# Fitting a nanobody to a BrnT family toxin

The surface covered by this nanobody took in a short glycine-proline loop, the strand following it and the C-terminal helix of a BrnT family toxin from Jiella avicenniae. All structures and binding outcomes here were estimated by computation, and none was measured.

Target sequence: MRFEWDDAKASGNFEKHGVAFVDAAQIFAGPILRVRDERNAYGEERFRAVGSVRGLVLVVIFTRRVEAIRIISAWKAGRNDRRRYDQILADRIDR

Starting nanobody (VHH, 120 residues): QVQLVESGGGLVQAGGSLRLSCAASGSTISKYLVGWYRQAPGKQREVVATSLGGGRTKYADSVKGRFTISRDNDKNTVDLQMNNLKPEDTADYYCRAIDQWDLDSEDSYWGQGTQVTVSS

Predicted starting complex, target first:
Amino acid sequence: MRFEWDDAKASGNFEKHGVAFVDAAQIFAGPILRVRDERNAYGEERFRAVGSVRGLVLVVIFTRRVEAIRIISAWKAGRNDRRRYDQILADRIDR
Amino acid sequence: QVQLVESGGGLVQAGGSLRLSCAASGSTISKYLVGWYRQAPGKQREVVATSLGGGRTKYADSVKGRFTISRDNDKNTVDLQMNNLKPEDTADYYCRAIDQWDLDSEDSYWGQGTQVTVSS
Repeated sequence: MRFEWDDAKASGNFEKHGVAFVDAAQIFAGPILRVRDERNAYGEERFRAVGSVRGLVLVVIFTRRVEAIRIISAWKAGRNDRRRYDQILADRIDR
Repeated sequence: QVQLVESGGGLVQAGGSLRLSCAASGSTISKYLVGWYRQAPGKQREVVATSLGGGRTKYADSVKGRFTISRDNDKNTVDLQMNNLKPEDTADYYCRAIDQWDLDSEDSYWGQGTQVTVSS
């Protein structure tokens, strides 16, 4: 799996949210809850992934390229997203 | 699509060990959450151990400390090492794969199962 991003946006995202895109990319090595962004722009869909890295649940906004995931933004999940992620993961495992 | 085949079941005396193997074909096992489940006659199927990806694992309380789930990417397998077996571990054991990037889907892939019998 290949990842790409704009370096200036990665730096800005880290200053604003405290999340490095290299860490955000790691959520894709484990279970994620994928939700489409409702604001599609001109035929290119953006996706919202909720996943975990080292016990921290993150939200990552990304788009798909032919052979890469392009990371657009990332931040620490709020209480509702953390709760939903944990609940969905547990439900899938137990069912 | 992934296809799963279990092996390694059989008859074992209490206190013994068995290693179950779940072999995947049609896709790489690294793309999936993989769990081992068991079903004893007349009982509901239950999760025994899950490999969550990224090296994380989860175990049912009844097997914690006795069972170990592990992945082998080279063999495309997910194994369950079962130690200190008890008669209560007697069941059909199934592996199950869930696409780890599609948690909202109801789709999952099951193996055919392998029987474990633990005698007193």

Numbering runs sequentially along each chain, without an antibody scheme. In the starting model, the binder's CDR3 reached from target F28 and I32 across to target R92. Binder L33 in CDR1 rested on target P31, while binder Y37, T50 and L52 gathered around target I93. Each mutant was made from the best design so far, called the working design, and compared with it.

## D104L

Against the starting design, D104L was predicted to bind far better. This CDR3 aspartate had only grazed target L33, R34 and I88. Leucine settled against target L33 and I88, and the backbone of binder W101 gained a hydrogen bond to target R34. A nonpolar side chain probably suited these aliphatic neighbours better than a carboxylate, which is costly to strip of water. The mutant became the working design.

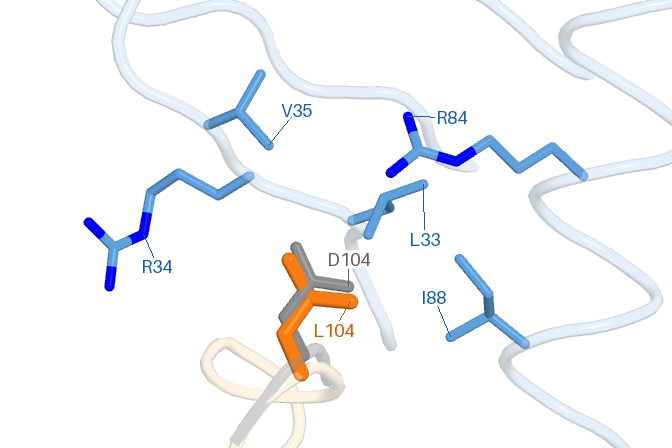
D104L beside target L33, R34 and I88, with the old side chain in gray, the new one in orange and target residues in blue. In every panel, a dashed line is a polar contact in that particular model; the description keeps to bonds found in a majority of the models.

## L103I

When L103I was introduced, predicted binding declined. The CDR3 leucine had lain against target P31, I32 and L89. Isoleucine kept P31, I32 and its own backbone hydrogen bond to target R92, but traded L89 for target L33 and I88. Branching nearer the backbone may have spoiled the fit toward L89, despite the added neighbours. Leucine stayed.

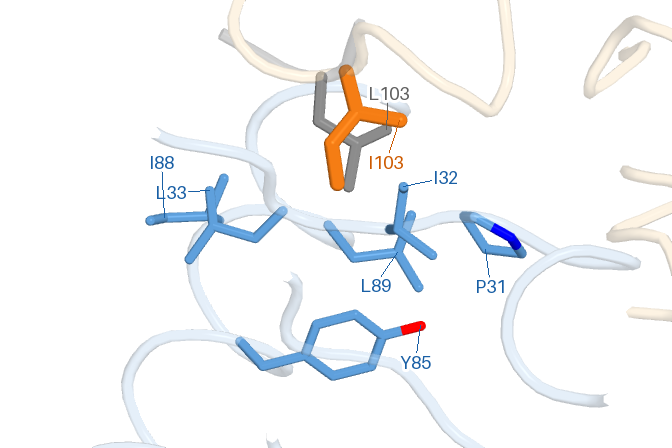
L103I among target P31, I32, L33, I88 and L89.

## G53V

With G53V in CDR2, the expected affinity fell far below that of the working design. Glycine had skimmed target A29, G30 and P31. Valine pressed on P31 and binder L103 picked up target L33, but binder W101 lost its backbone hydrogen bond to target R34. A branched side chain here may have shifted how the binder sat, and it was not kept.

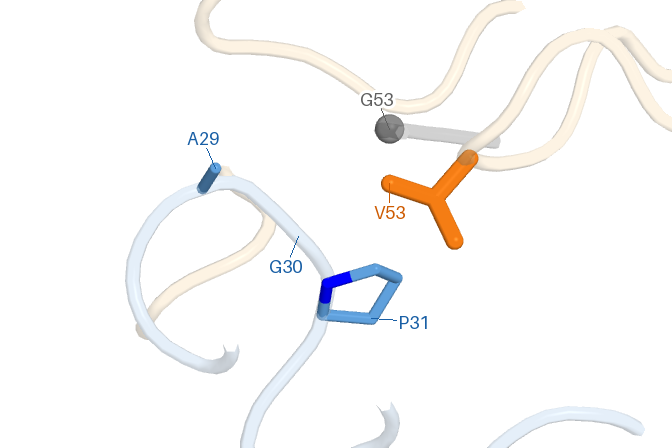
G53V next to target A29, G30 and P31.

## G53K

The effect of G53K was a large reduction in modelled binding. Where glycine had sat lightly against target A29 to P31, the lysine mutant could not be placed reliably, so its contacts offered no explanation. A long, charged side chain may simply have been hard to accommodate.

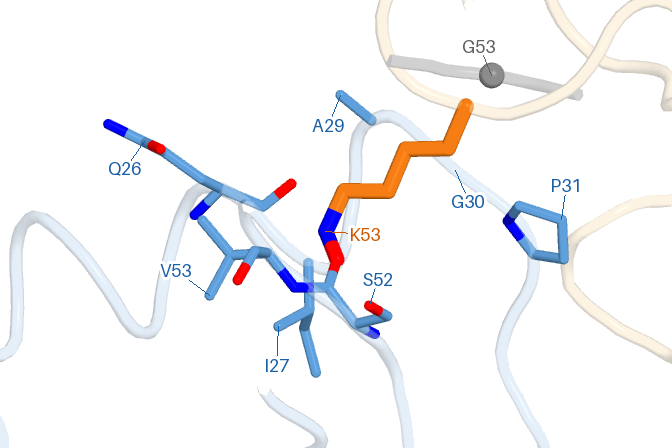
G53K with target Q26, I27, A29, G30 and P31.

## R96Y

Compared with the working design, R96Y came out far worse in the prediction. This CDR3 arginine had hydrogen-bonded to the backbone of target R92, I93 and R95. Tyrosine merely brushed I93, and a new bond from binder R45 to the backbone of target R95 did not make up the loss. Arginine's reach and hydrogen-bond donors apparently outweighed any repulsion from nearby target R92.

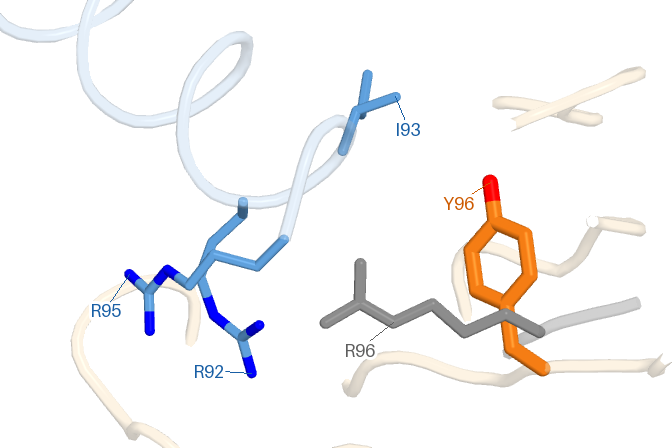
R96Y beside target R92, I93 and R95.

## L104W

When L104W went into the working design, computed binding dropped sharply. Tryptophan kept leucine's contacts with target L33 and I88, reached target V35 and hydrogen-bonded to the backbone of target R34. Binder L103 also met target L33, and binder E106 formed a salt bridge with target R95. However, binder W101 lost its backbone bond to R34, suggesting that the bulky ring disturbed the surrounding loop. Leucine was retained.

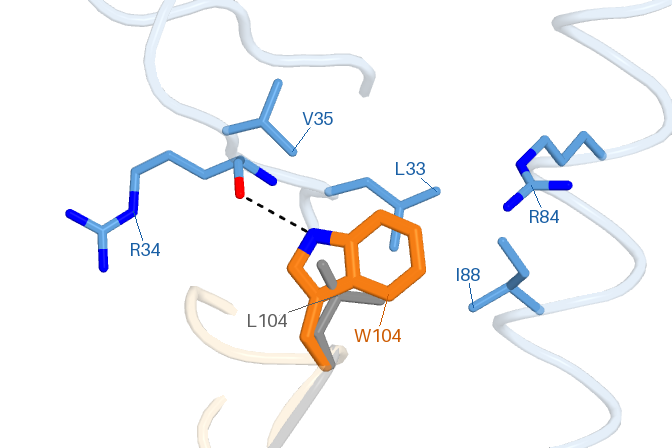
L104W with target L33, R34, V35 and I88.

## S105T

Next came S105T, which lowered the predicted affinity. Serine and threonine at this CDR3 position both hydrogen-bonded to target R92 through their backbone, so the contacts did not explain the loss. The extra methyl group may have restricted the loop's shape.

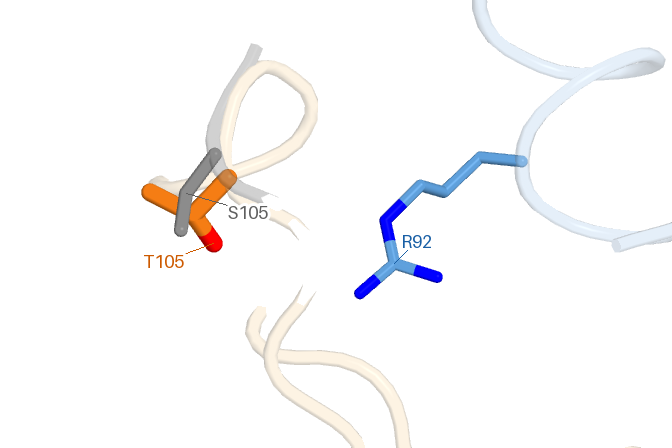
S105T near target R92.

## E106T

Modelled engagement with E106T was comparable to that of the working design. Both glutamate and threonine made only marginal contact with target R92, so the charge on this CDR3 side chain seemed to contribute little. Glutamate remained.

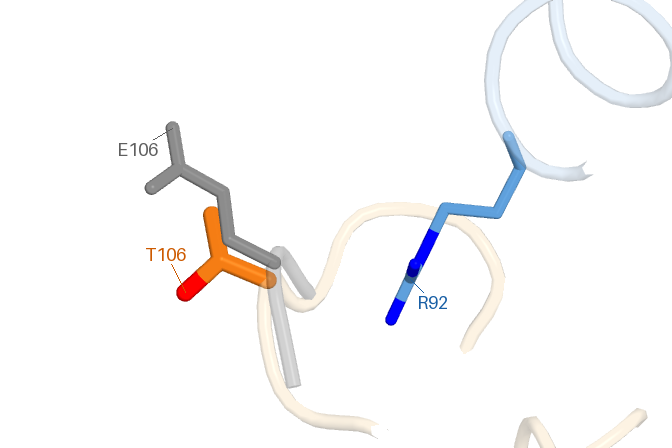
E106T alongside target R92.

## G53T

Set against the working design, G53T was predicted to bind worse. Threonine turned glycine's faint contact with the target loop into a hydrogen bond to the backbone of target A29. Like valine, it branches at the beta carbon, and the bond may have repaid only part of the cost of fitting that shape.

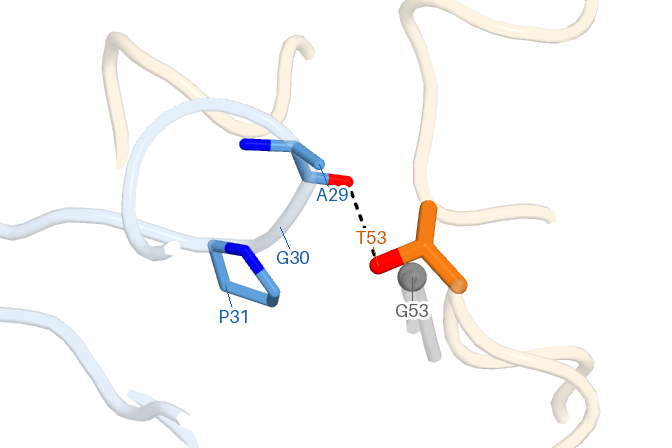
G53T beside target A29, G30 and P31.

## W101E

Introducing W101E weakened predicted binding. The CDR3 tryptophan had nestled among target M1, F28, I32 and I69, donated a hydrogen bond to the F28 backbone and bonded to target R34 through its own backbone. Glutamate scarcely reached M1, I32 and R34. Binder L103 gained a backbone pairing with target I32 and contacts with target L33 and Y85, but these apparently could not replace a broad ring on a nonpolar patch.

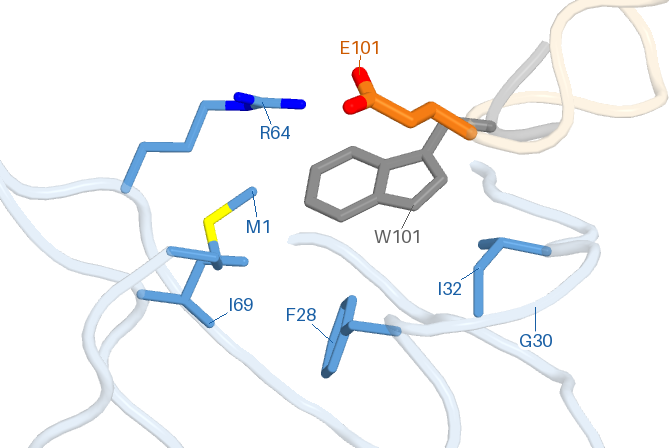
W101E among target M1, F28, I32, R64 and I69.

## S105E

For S105E, the expected affinity was much lower than the working design's. Serine's backbone had bonded to target R92, whereas the glutamate mutant had no trustworthy placement from which to read contacts. Added bulk or charge in an already acidic stretch of CDR3 may have unsettled the loop.

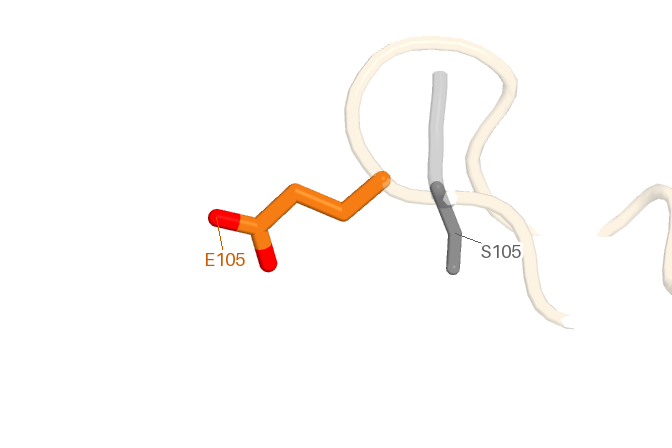
S105E laid onto the earlier design's pose, with no target residue near enough to draw.

## L33I

The effect of L33I in the binder's CDR1 was an improvement in modelled binding. Leucine and isoleucine both rested on target P31, so the contacts did not reveal why. Isoleucine's shape may have matched the proline ring more closely. This replacement joined D104L in the working design.

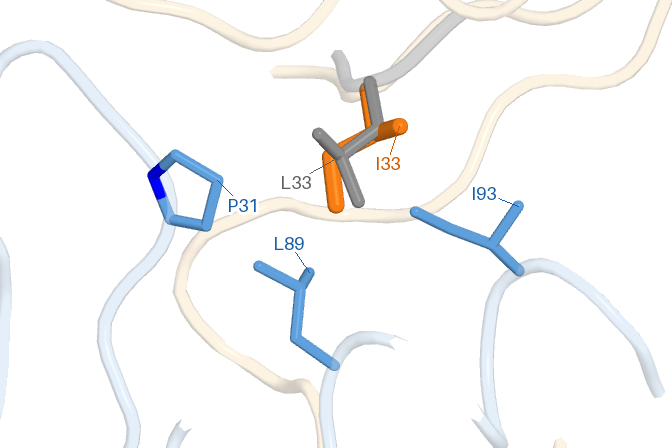
Binder replacement L33I with target P31, L89 and I93.

## G54D

Against the updated working design, G54D was predicted to bind better. The CDR2 glycine had made a backbone-to-backbone hydrogen bond with target A29. Aspartate preserved it and also lay against target G30. No salt bridge appeared, so the benefit more plausibly came from closer coverage of the loop than from charge pairing. G54D was carried forward with D104L and L33I.

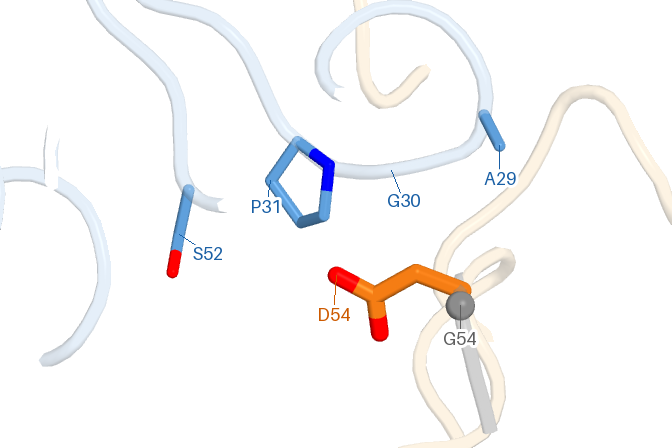
G54D next to target A29, G30, P31 and S52.

## S105G

When S105G was introduced, predicted binding held steady. Glycine kept the backbone hydrogen bond to target R92, although binder R96 lost its bond to the backbone of target R95. Taken with the threonine and glutamate mutants, this suggested that smallness mattered more here than serine's hydroxyl. The working design kept serine.

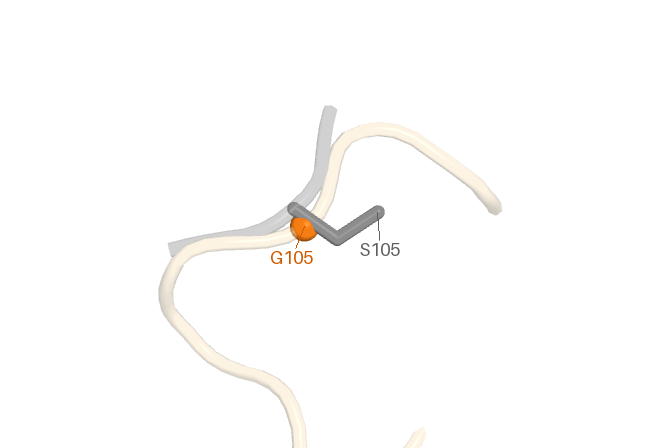
S105G, with no target residue within drawing distance.

## E106Q

With E106Q, the computed affinity was essentially unchanged. In the working design, glutamate's backbone by now hydrogen-bonded to target R92, while glutamine only skirted that residue. Neither that bond nor the negative charge appeared essential, in keeping with the threonine result, and the replacement was not adopted.

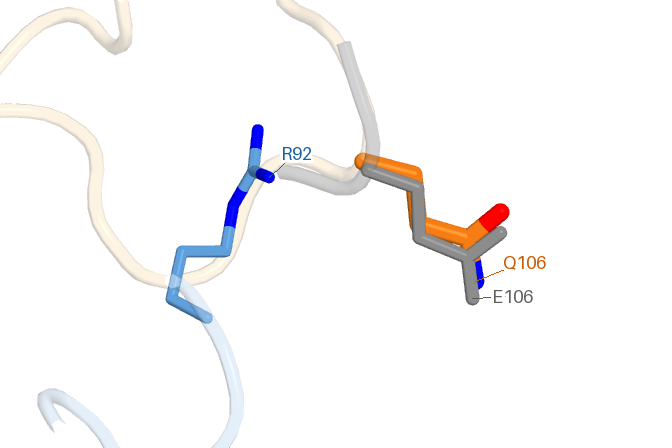
E106Q near target R92.

## G53N

G53N left modelled engagement about level with the working design. Glycine had just brushed target A29; asparagine bonded to its backbone and leaned on target G30. Binder D54 and Q100 lost their bonds to A29, and Q100 exchanged its packing on G30 for bonds to the backbone of target F28 and G30. Binder W101 gained packing against target R34.

These changes seemed to cancel, and glycine stayed. Asparagine can adopt some of glycine's unusual backbone angles, which might explain its tolerance, though the earlier mutants at this position had lacked L33I and G54D.

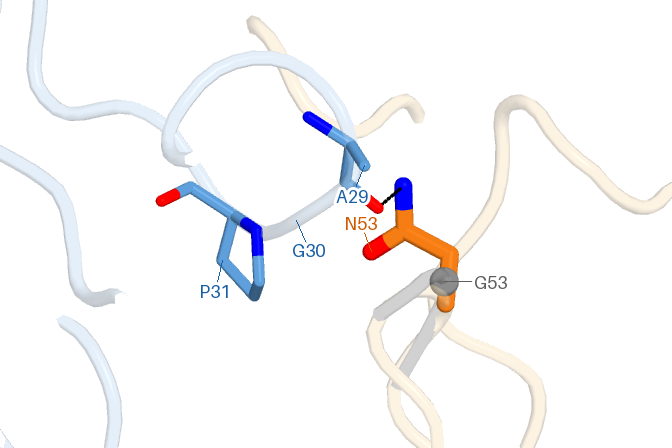
G53N with target A29, G30 and P31.

## Q100K

In the prediction, Q100K and the working design were roughly equivalent. Like the CDR3 glutamine, lysine bonded to the backbone of target A29, covered target G30 and paired backbones with target I32. Its packing moved from target P31 to A29, and binder D54 lost its backbone bond to A29. Either long hydrogen-bond donor seemed able to serve, and glutamine was retained.

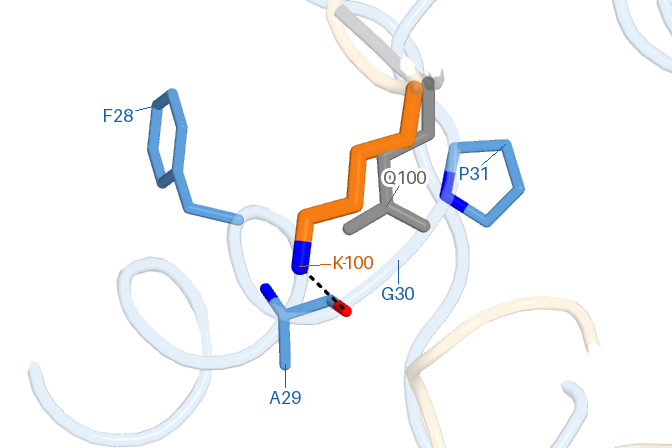
Q100K beside target F28, A29, G30 and P31.

## S108D

When S108D was added, expected binding stayed about the same. The CDR3 serine had hardly met target R92, whereas aspartate formed a salt bridge with it. The attraction may have been offset by the cost of taking water from both charges. The replacement was not carried forward.

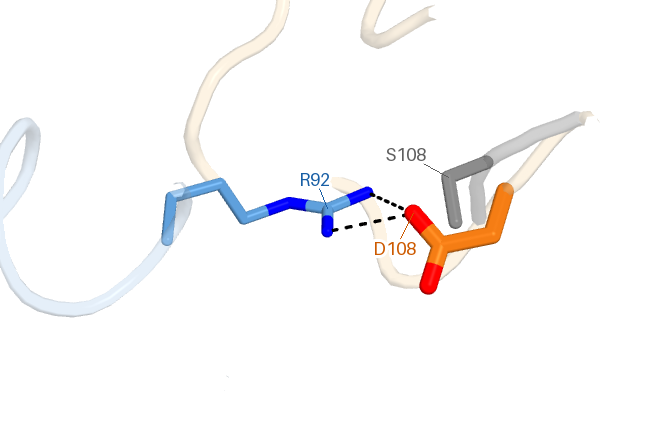
S108D alongside target R92.

## The final design

The best design combined L33I, G54D and D104L. It was predicted to bind far better than the starting nanobody, and its interface was modelled with confidence.

Final sequence: QVQLVESGGGLVQAGGSLRLSCAASGSTISKYIVGWYRQAPGKQREVVATSLGDGRTKYADSVKGRFTISRDNDKNTVDLQMNNLKPEDTADYYCRAIDQWDLLSEDSYWGQGTQVTVSS

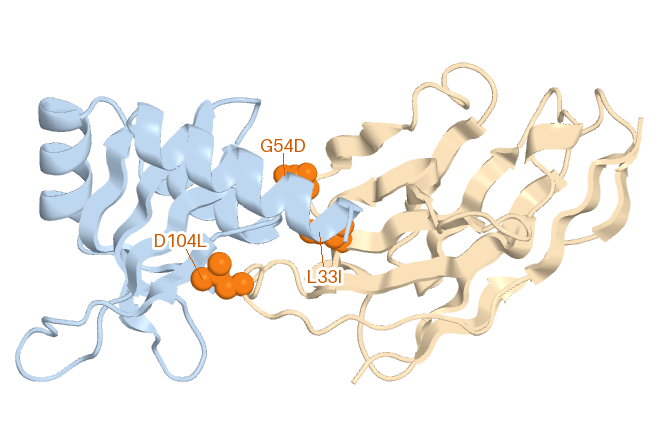
The whole final complex, with the target in pale blue, the binder in pale orange and the side chains changed by L33I, G54D and D104L as orange spheres.

## What this target wants from a binder

The predictions favored well-fitted nonpolar side chains in CDR3: tryptophan at 101 over target M1, F28, I32 and I69, leucine at 103 between the target's loop and helix, and leucine at 104 on target L33 and I88. Shape appeared to matter alongside hydrophobicity, since swapping leucine for isoleucine helped at binder position 33 but hurt at 103.

They also favored hydrogen bonds involving backbone atoms. Binder R96 and Y37 held the target's C-terminal backbone, while the binder's backbone from 105 to 107 engaged target R92. Along target A29 to I32, aspartate at binder position 54 beat glycine, and either glutamine or lysine served at 100. Binder position 53 did best with glycine or, in the later background, asparagine, and 105 with serine or glycine.

On the binder, the predictions argued against valine, threonine or lysine at 53, tyrosine at 96, glutamate at 101, aspartate or tryptophan at 104, and threonine or glutamate at 105. Negative charge at 106 or 108 brought no clear predicted benefit, even when it produced a salt bridge.